Mutating a minibinder against a HicB-like antitoxin protein

The target was a HicB-like antitoxin of toxin-antitoxin system domain-containing protein from Candidatus Roizmanbacteria, possibly just one domain of it.

Target sequence: MKTIITNYQVIIKRDKRTGTDKSAYSSYVPELEISTDGETVEETITNTKKLIKFHLESLLDEGEDIPETTNESFIFDTQIKLQTNKPVRYA

Starting binder sequence: SLENLLKKLVREVYKKMSKSKKLKKNVNEAVDEFLEEYPDEEDKEKFIEGLKDWIEELEKSEDKKYAEFLIDVLKNILEVFEEKINQ

This is the structural model for those sequences.
């Protein structure tokens, strides 16, 4: 029996849904390429931890490699000003 | 093992969630890909039984928050499995 401590980046974004008043958040774990969600940031963090644990335990059970987290990254918000005479549609 | 294959299917659903937030669509695509790898009818029956057993085990679990996390996705997978087999 051994204890493994791993760290993965988690990106959480507000995930607006059409026709709802509730705020929703989604998570993305780049090193594992998985995502889940929650109604609050706290719930989303909790759900993401559960998902990561399930994912890693499943890989270990199959004898698969655990992805290493060796990426260095910066997260930066940008503000872009655009001028247009065309219709603007958002996806 | 059967359990490991079903866990792999769940992992694929959550991988698809990273590209689309439409759970039912993602489950349909994951199940389609899974069934292409295991076309044997006897395997399909084993997978359905395994899903039902796993859900039942989780419904009896004392760890309700963790169990609820998995039960929802497993029920979606089971529903889609049954739909595709009954066509």
């Amino acid at each position: 029996m051994k204890t493994i401590i791993t760290n993965y980046q988690v990106i959480i974004k507000r995930d607006k849904r059409t026709g709802t008043d509730k705020s929703a958040y989604s998570s993305y774990v780049p090193e594992l390429e998985i995502s889940t969600d929650g109604e609050t940031v706290e719930e989303t963090i909790t759900n993401t931890k559960k998902l990561i644990k399930f994912h890693l335990e499943s890989l270990l059970d199959e004898g698969e490699d655990i992805p290493e987290t060796t990426n260095e990254s910066f997260i930066f918000d940008t503000q872009i000003k655009l001028q247009t005479n065309k219709p603007v549609r958002y996806a | 093992s059967l359990e490991n294959l079903l866990k792999k299917l769940v992992r694929e659903v959550y991988k698809k969630m990273s590209k689309s937030k439409k759970l039912k669509k993602n489950v349909n695509e994951a199940v389609d890909e899974f069934l292409e790898e295991y076309p044997d009818e006897e395997d399909k029956e084993k997978f359905i039984e395994g899903l039902k057993d796993w859900i039942e085990e989780l419904e009896k679990s004392e760890d309700k928050k963790y169990a609820e996390f998995l039960i929802d996705v497993l029920k979606n997978i089971l529903e889609v499995f049954e739909e595709k087999i009954n066509q």

Every structure here was computed, and every effect came from comparing predicted interfaces rather than from measurement.

Variant 1. We begin with p.Val73Leu, which lengthened a hydrophobic side chain in the binder's fourth helix. The starting design had no reliable placement on the target, so Val73 had no known partners. The prediction was a poorer binder than the start. The variant could not be placed either, leaving no contacts to explain the result, and it was dropped.

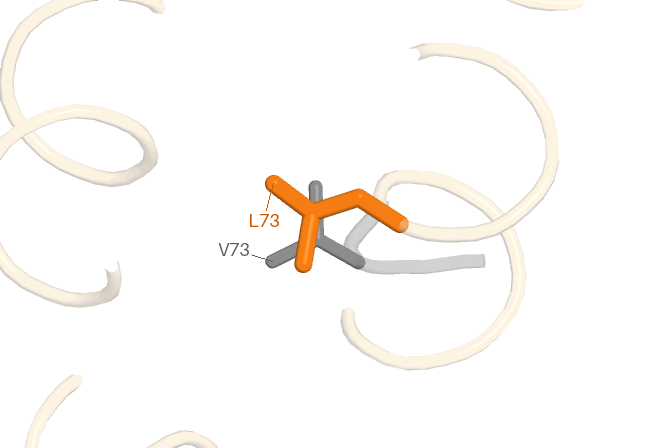
The site of p.Val73Leu, with the old side chain gray and the new one orange; target residues, blue in these close-ups, are too distant to be drawn here. In every panel, a dashed line is a polar contact in that particular model; the text follows the consensus of the predictions, so the two can differ.

Variant 2. Next came p.Arg11Ile + p.Lys21Ile + p.Leu70Ala, in the binder's first helix, a loop and the fourth helix. None of the old residues had an established contact. These mutations were predicted to leave the binder holding the target less tightly, and the start was kept. The pose remained uncertain, and the cost of removing two positive charges could not be separated from that of shortening the leucine.

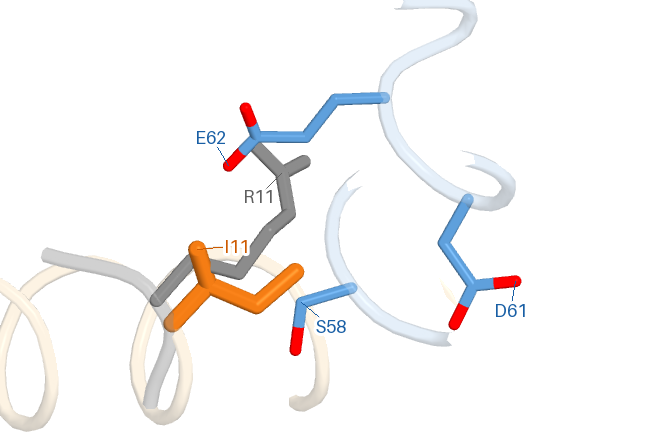
The p.Arg11Ile site with target Ser58, Asp61 and Glu62, the old binder overlaid on the new pose.

Variant 3. The combination p.Asn4Asp + p.Lys8Leu + p.Lys65Glu altered two positions in the first helix and one in a loop, all without known partners. With these in place, the binder was predicted to bind more loosely, so they were set aside. No dependable pose emerged. All three made the binder more negative, which may have been unwelcome, although none was tested alone.

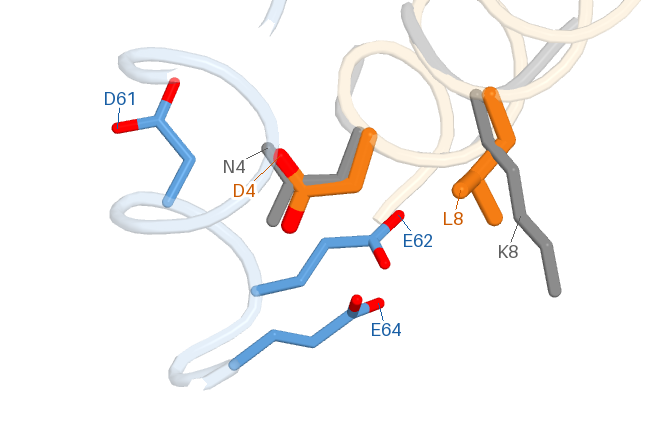
The p.Asn4Asp and p.Lys8Leu sites with target Asp61, Glu62 and Glu64.

Variant 4. In p.Lys65Arg, a loop lysine with no assignable contact became arginine. This variant was expected to bind about as well as the starting design, which stayed in place. The swap preserved a long, positive side chain, and the binder's position was still unresolved.

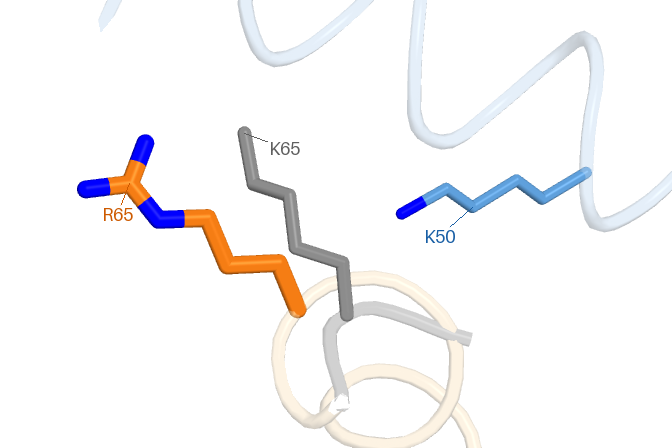
The p.Lys65Arg site with target Lys50.

Variant 5. The opposite exchange, p.Arg11Lys, was made in the first helix, where the arginine's partners were unknown. The predicted result was a poorer binder than the best design so far, and it was discarded. Again there was no trustworthy pose. Since the charge was unchanged, arginine's reach or its richer hydrogen bonding may have mattered.

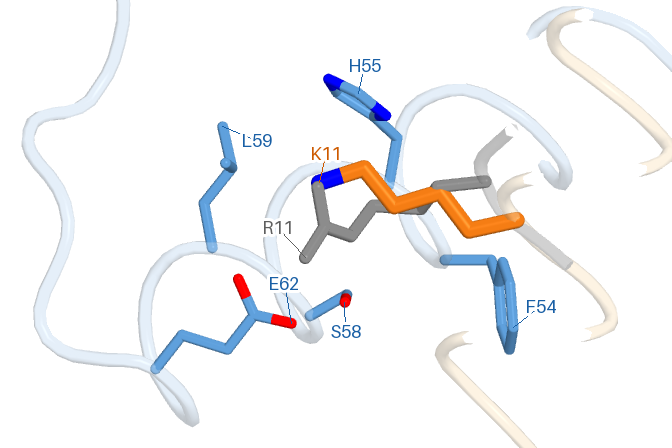
The p.Arg11Lys site with target Phe54, His55, Ser58, Leu59 and Glu62.

Variant 6. The mutation p.Lys15Glu reversed a charge on the same helix, at a residue with no defined contact. It loosened the binder's modelled hold and was not kept. The binder still lacked a settled position, so no particular repulsion could be blamed.

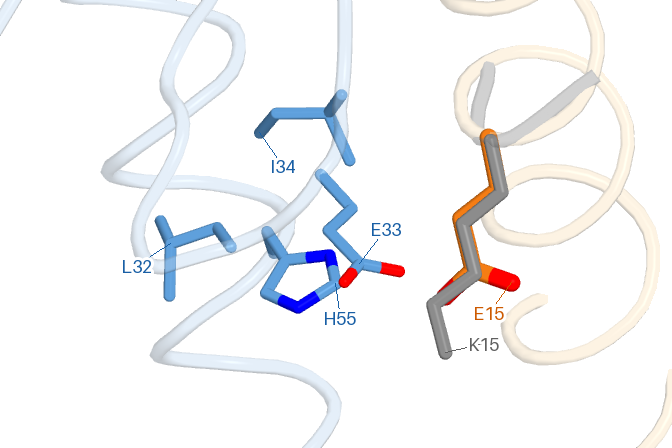
The p.Lys15Glu site with target Leu32, Glu33, Ile34 and His55.

Variant 7. With p.Leu70Ile, the branch point moved within a fourth-helix side chain whose partners were undetermined. After this change, the binder was expected to bind as before, and the start remained the reference. Size and hydrophobicity were conserved, and the pose was no clearer.

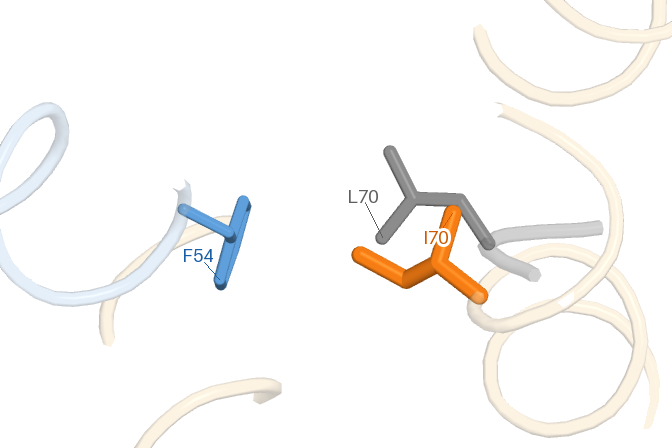
The p.Leu70Ile site with target Phe54.

Variant 8. Then came p.Arg11Tyr + p.Tyr14His + p.Lys21Arg, two mutations in the first helix and one in the following loop, none at a known contact. This variant was predicted to bind less avidly than the best design so far, and it was left behind. It could not be placed reliably. Every replacement of Arg11 had now accompanied a predicted loss, though here the other mutations might have been responsible.

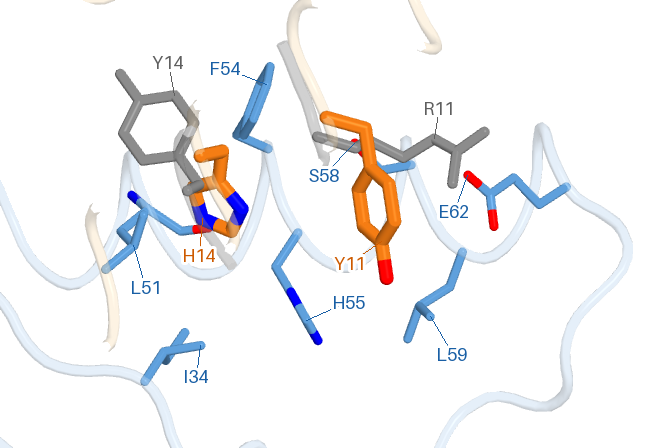
The p.Arg11Tyr and p.Tyr14His sites with target Ile34, Leu51, Phe54, His55, Ser58 and Glu62, the old binder overlaid on the new pose.

Variant 9. In p.Tyr14Glu, a first-helix aromatic residue with no established partner gave way to an acid. The prediction was a poorer binder, so tyrosine stayed. With the pose still uncertain, one could only infer that the position preferred a ring or disliked a negative charge.

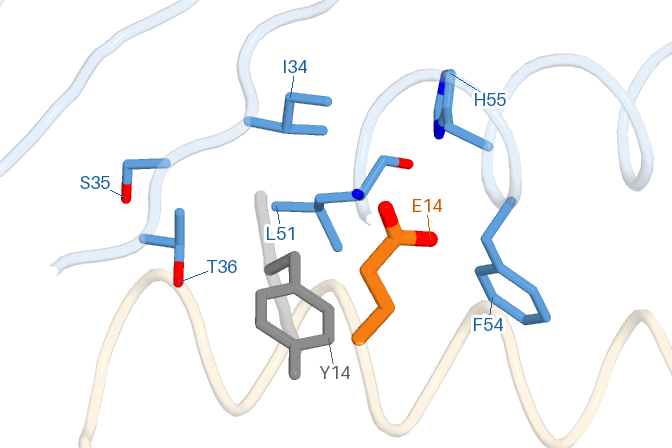
The p.Tyr14Glu site with target Ile34, Ser35, Thr36, Leu51, Phe54 and His55.

Variant 10. Near the beginning of that helix, p.Asn4Glu replaced a neutral amide whose contacts were unknown. This was expected to leave the binder attached less tightly, and it was rejected. There was no credible pose to interpret, but both variants with an acid at position 4 had now fared worse.

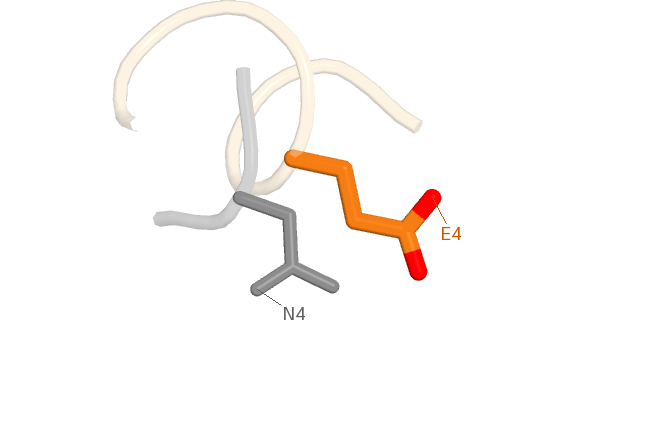
The p.Asn4Glu site, the old binder overlaid on the new pose, with no target residue near enough to draw.

Variant 11. The mutation p.Phe69Arg exchanged a hydrophobic ring for a positive side chain in the fourth helix, at a position with no identifiable partner. With arginine there, the binder was predicted to bind more loosely, and the start was retained. The placement remained doubtful, so contacts offered no explanation.

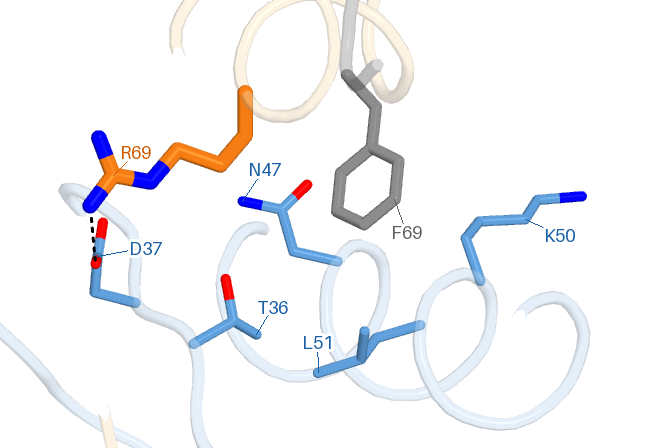
The p.Phe69Arg site with target Thr36, Asp37, Asn47, Lys50 and Leu51.

Variant 12. The set p.Lys8Arg + p.Tyr14Phe + p.Ser18Thr made three conservative changes along the first helix, none at an established contact. This variant was predicted to bind more avidly than the start and became the best design so far. It also had a well-defined pose. Binder Arg8 lay against target Glu62 and formed a salt bridge with it. Binder Phe14 packed against target Thr36 and Leu51, while its backbone hydrogen-bonded to that of target Ser35. Binder Thr18 rested on target Tyr28, Ile34 and Ser35. Losing the tyrosine hydroxyl may have suited a partly hydrophobic patch, threonine's methyl may have improved packing, and arginine may have reached the acid more easily. The three came together, however, so none could be credited alone.

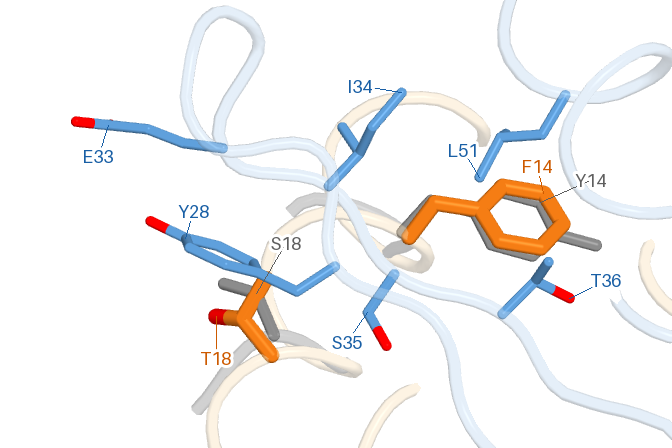
The p.Tyr14Phe and p.Ser18Thr sites with target Tyr28, Glu33, Ile34, Ser35, Thr36 and Leu51.

Variant 13. On this new background, p.Phe69Arg replaced a ring that lay against Asn47, Lys50 and Leu51 in the target's helix. The predicted result was a poorer binder than variant 12, which was kept. The defined pose disappeared. Perhaps, in this setting, arginine gave up the ring's packing without finding a compensating partner.

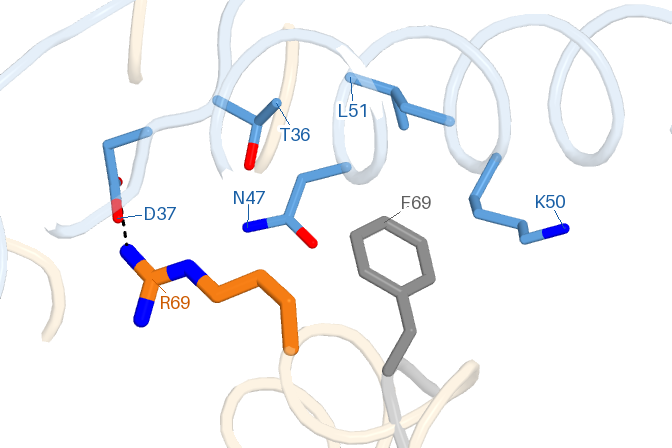
The p.Phe69Arg site with target Thr36, Asp37, Asn47, Lys50 and Leu51.

Variant 14. Next was p.Lys15Leu + p.Lys21Tyr + p.Leu70Met. Binder Lys15 had only grazed target Glu33, Ile34 and His55. Binder Lys21 had leaned on target Ser26 and hydrogen-bonded to Ser35, and binder Leu70 had sat against target Phe54. These mutations were predicted to leave the binder gripping far less tightly, and they were discarded. The binder could no longer be placed with confidence. Losing Lys21's hydrogen bond to the target's strand was a plausible cause, but either of the other changes could have contributed.

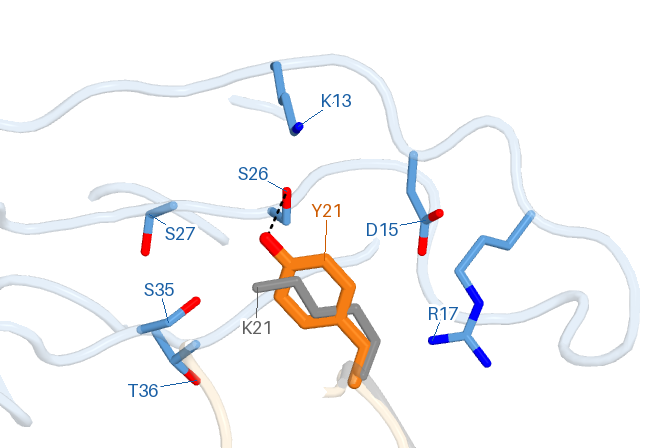
The p.Lys21Tyr site with target Asp15, Arg17, Ser26, Ser27, Ser35 and Thr36.

Variant 15. The mutation p.Ala67Gly removed a methyl group from the loop before the fourth helix, where alanine had made no consistent contact with the target. Once it was introduced, the binder was predicted to bind more tightly, making this the best design so far. Gly67 itself only brushed target Lys50, but its neighbors changed partners. Binder Lys65 lost a backbone hydrogen bond to target Lys50 and gained a salt bridge with target Glu57. Binder Tyr66 stopped packing against that lysine and hydrogen-bonded to the same glutamate. Glycine's backbone freedom probably let the loop settle differently against the target's helix.

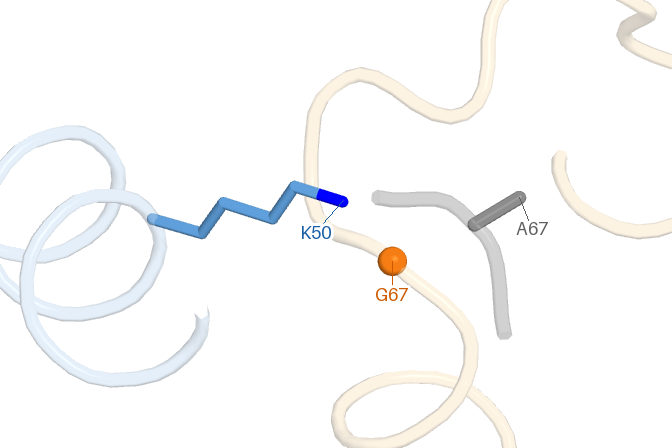
The p.Ala67Gly site with target Lys50, the old binder overlaid on the new pose.

Variant 16. With Gly67 present, p.Phe69Arg again replaced a ring that rested on target Asn47, Lys50 and Leu51. This variant was expected to bind far more avidly than the best design so far, and it was adopted. Binder Arg69 formed a salt bridge with Asp37 on a target strand. The same mutation had been unfavorable in variants 11 and 13, and only Gly67 distinguished this sequence from variant 13. The more flexible loop may therefore have allowed arginine to reach the aspartate, so that the value of the charge depended on the nearby backbone.

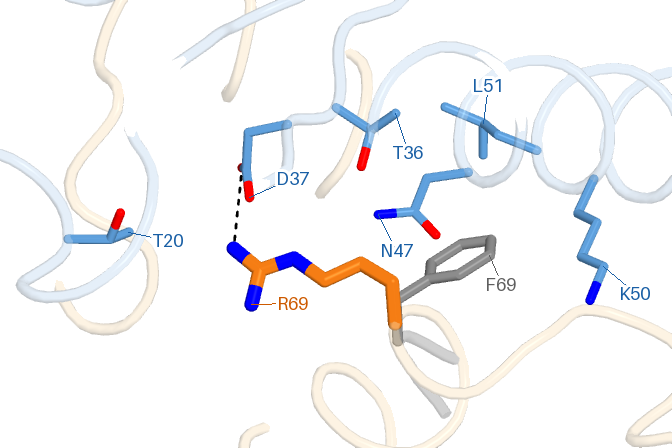
The p.Phe69Arg site with target Thr20, Thr36, Asp37, Asn47, Lys50 and Leu51.

The best design overall was variant 16, carrying p.Lys8Arg + p.Tyr14Phe + p.Ser18Thr + p.Ala67Gly + p.Phe69Arg. It was predicted to bind far better than the start, with a confidently modelled interface.

Final binder sequence: SLENLLKRLVREVFKKMTKSKKLKKNVNEAVDEFLEEYPDEEDKEKFIEGLKDWIEELEKSEDKKYGERLIDVLKNILEVFEEKINQ

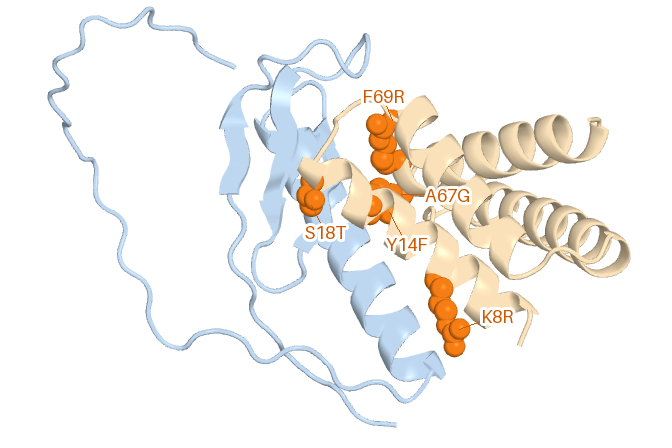
The whole final complex, with the target pale blue, the binder pale orange and the side chains that differ from the start shown as orange spheres.

So what did this target want? The predictions favored hydrophobic cover for its helix. Target Phe54 was surrounded by binder Val10, Trp54, Tyr66, Leu70 and Lys7, while target Leu51 met binder Phe14. Along the target's strands, they favored that uncharged ring at binder position 14, Met17 and the small, branched Thr18 for packing, and Lys21 as a hydrogen-bond donor to target Ser35.

Around this core, the predictions favored positive side chains facing the target's acids. Binder Lys7 paired with target Asp61, binder Arg8 and Arg11 with target Glu62, and binder Arg69 with target Asp37. Arg11 also lay against target His55 and hydrogen-bonded to Ser58, which may explain why lysine was a poorer substitute. Binder Tyr66 supplied a hydrogen bond to target Glu57.

The predictions argued against acids at binder positions 4, 14 and 15, plausibly because these sat near target Glu62, Leu51 and Glu33, respectively. They also disfavored replacing Arg11, lengthening Val73 to leucine and, less certainly, changing Lys21, which was never mutated alone. Arginine at position 69 was favored only when glycine occupied position 67.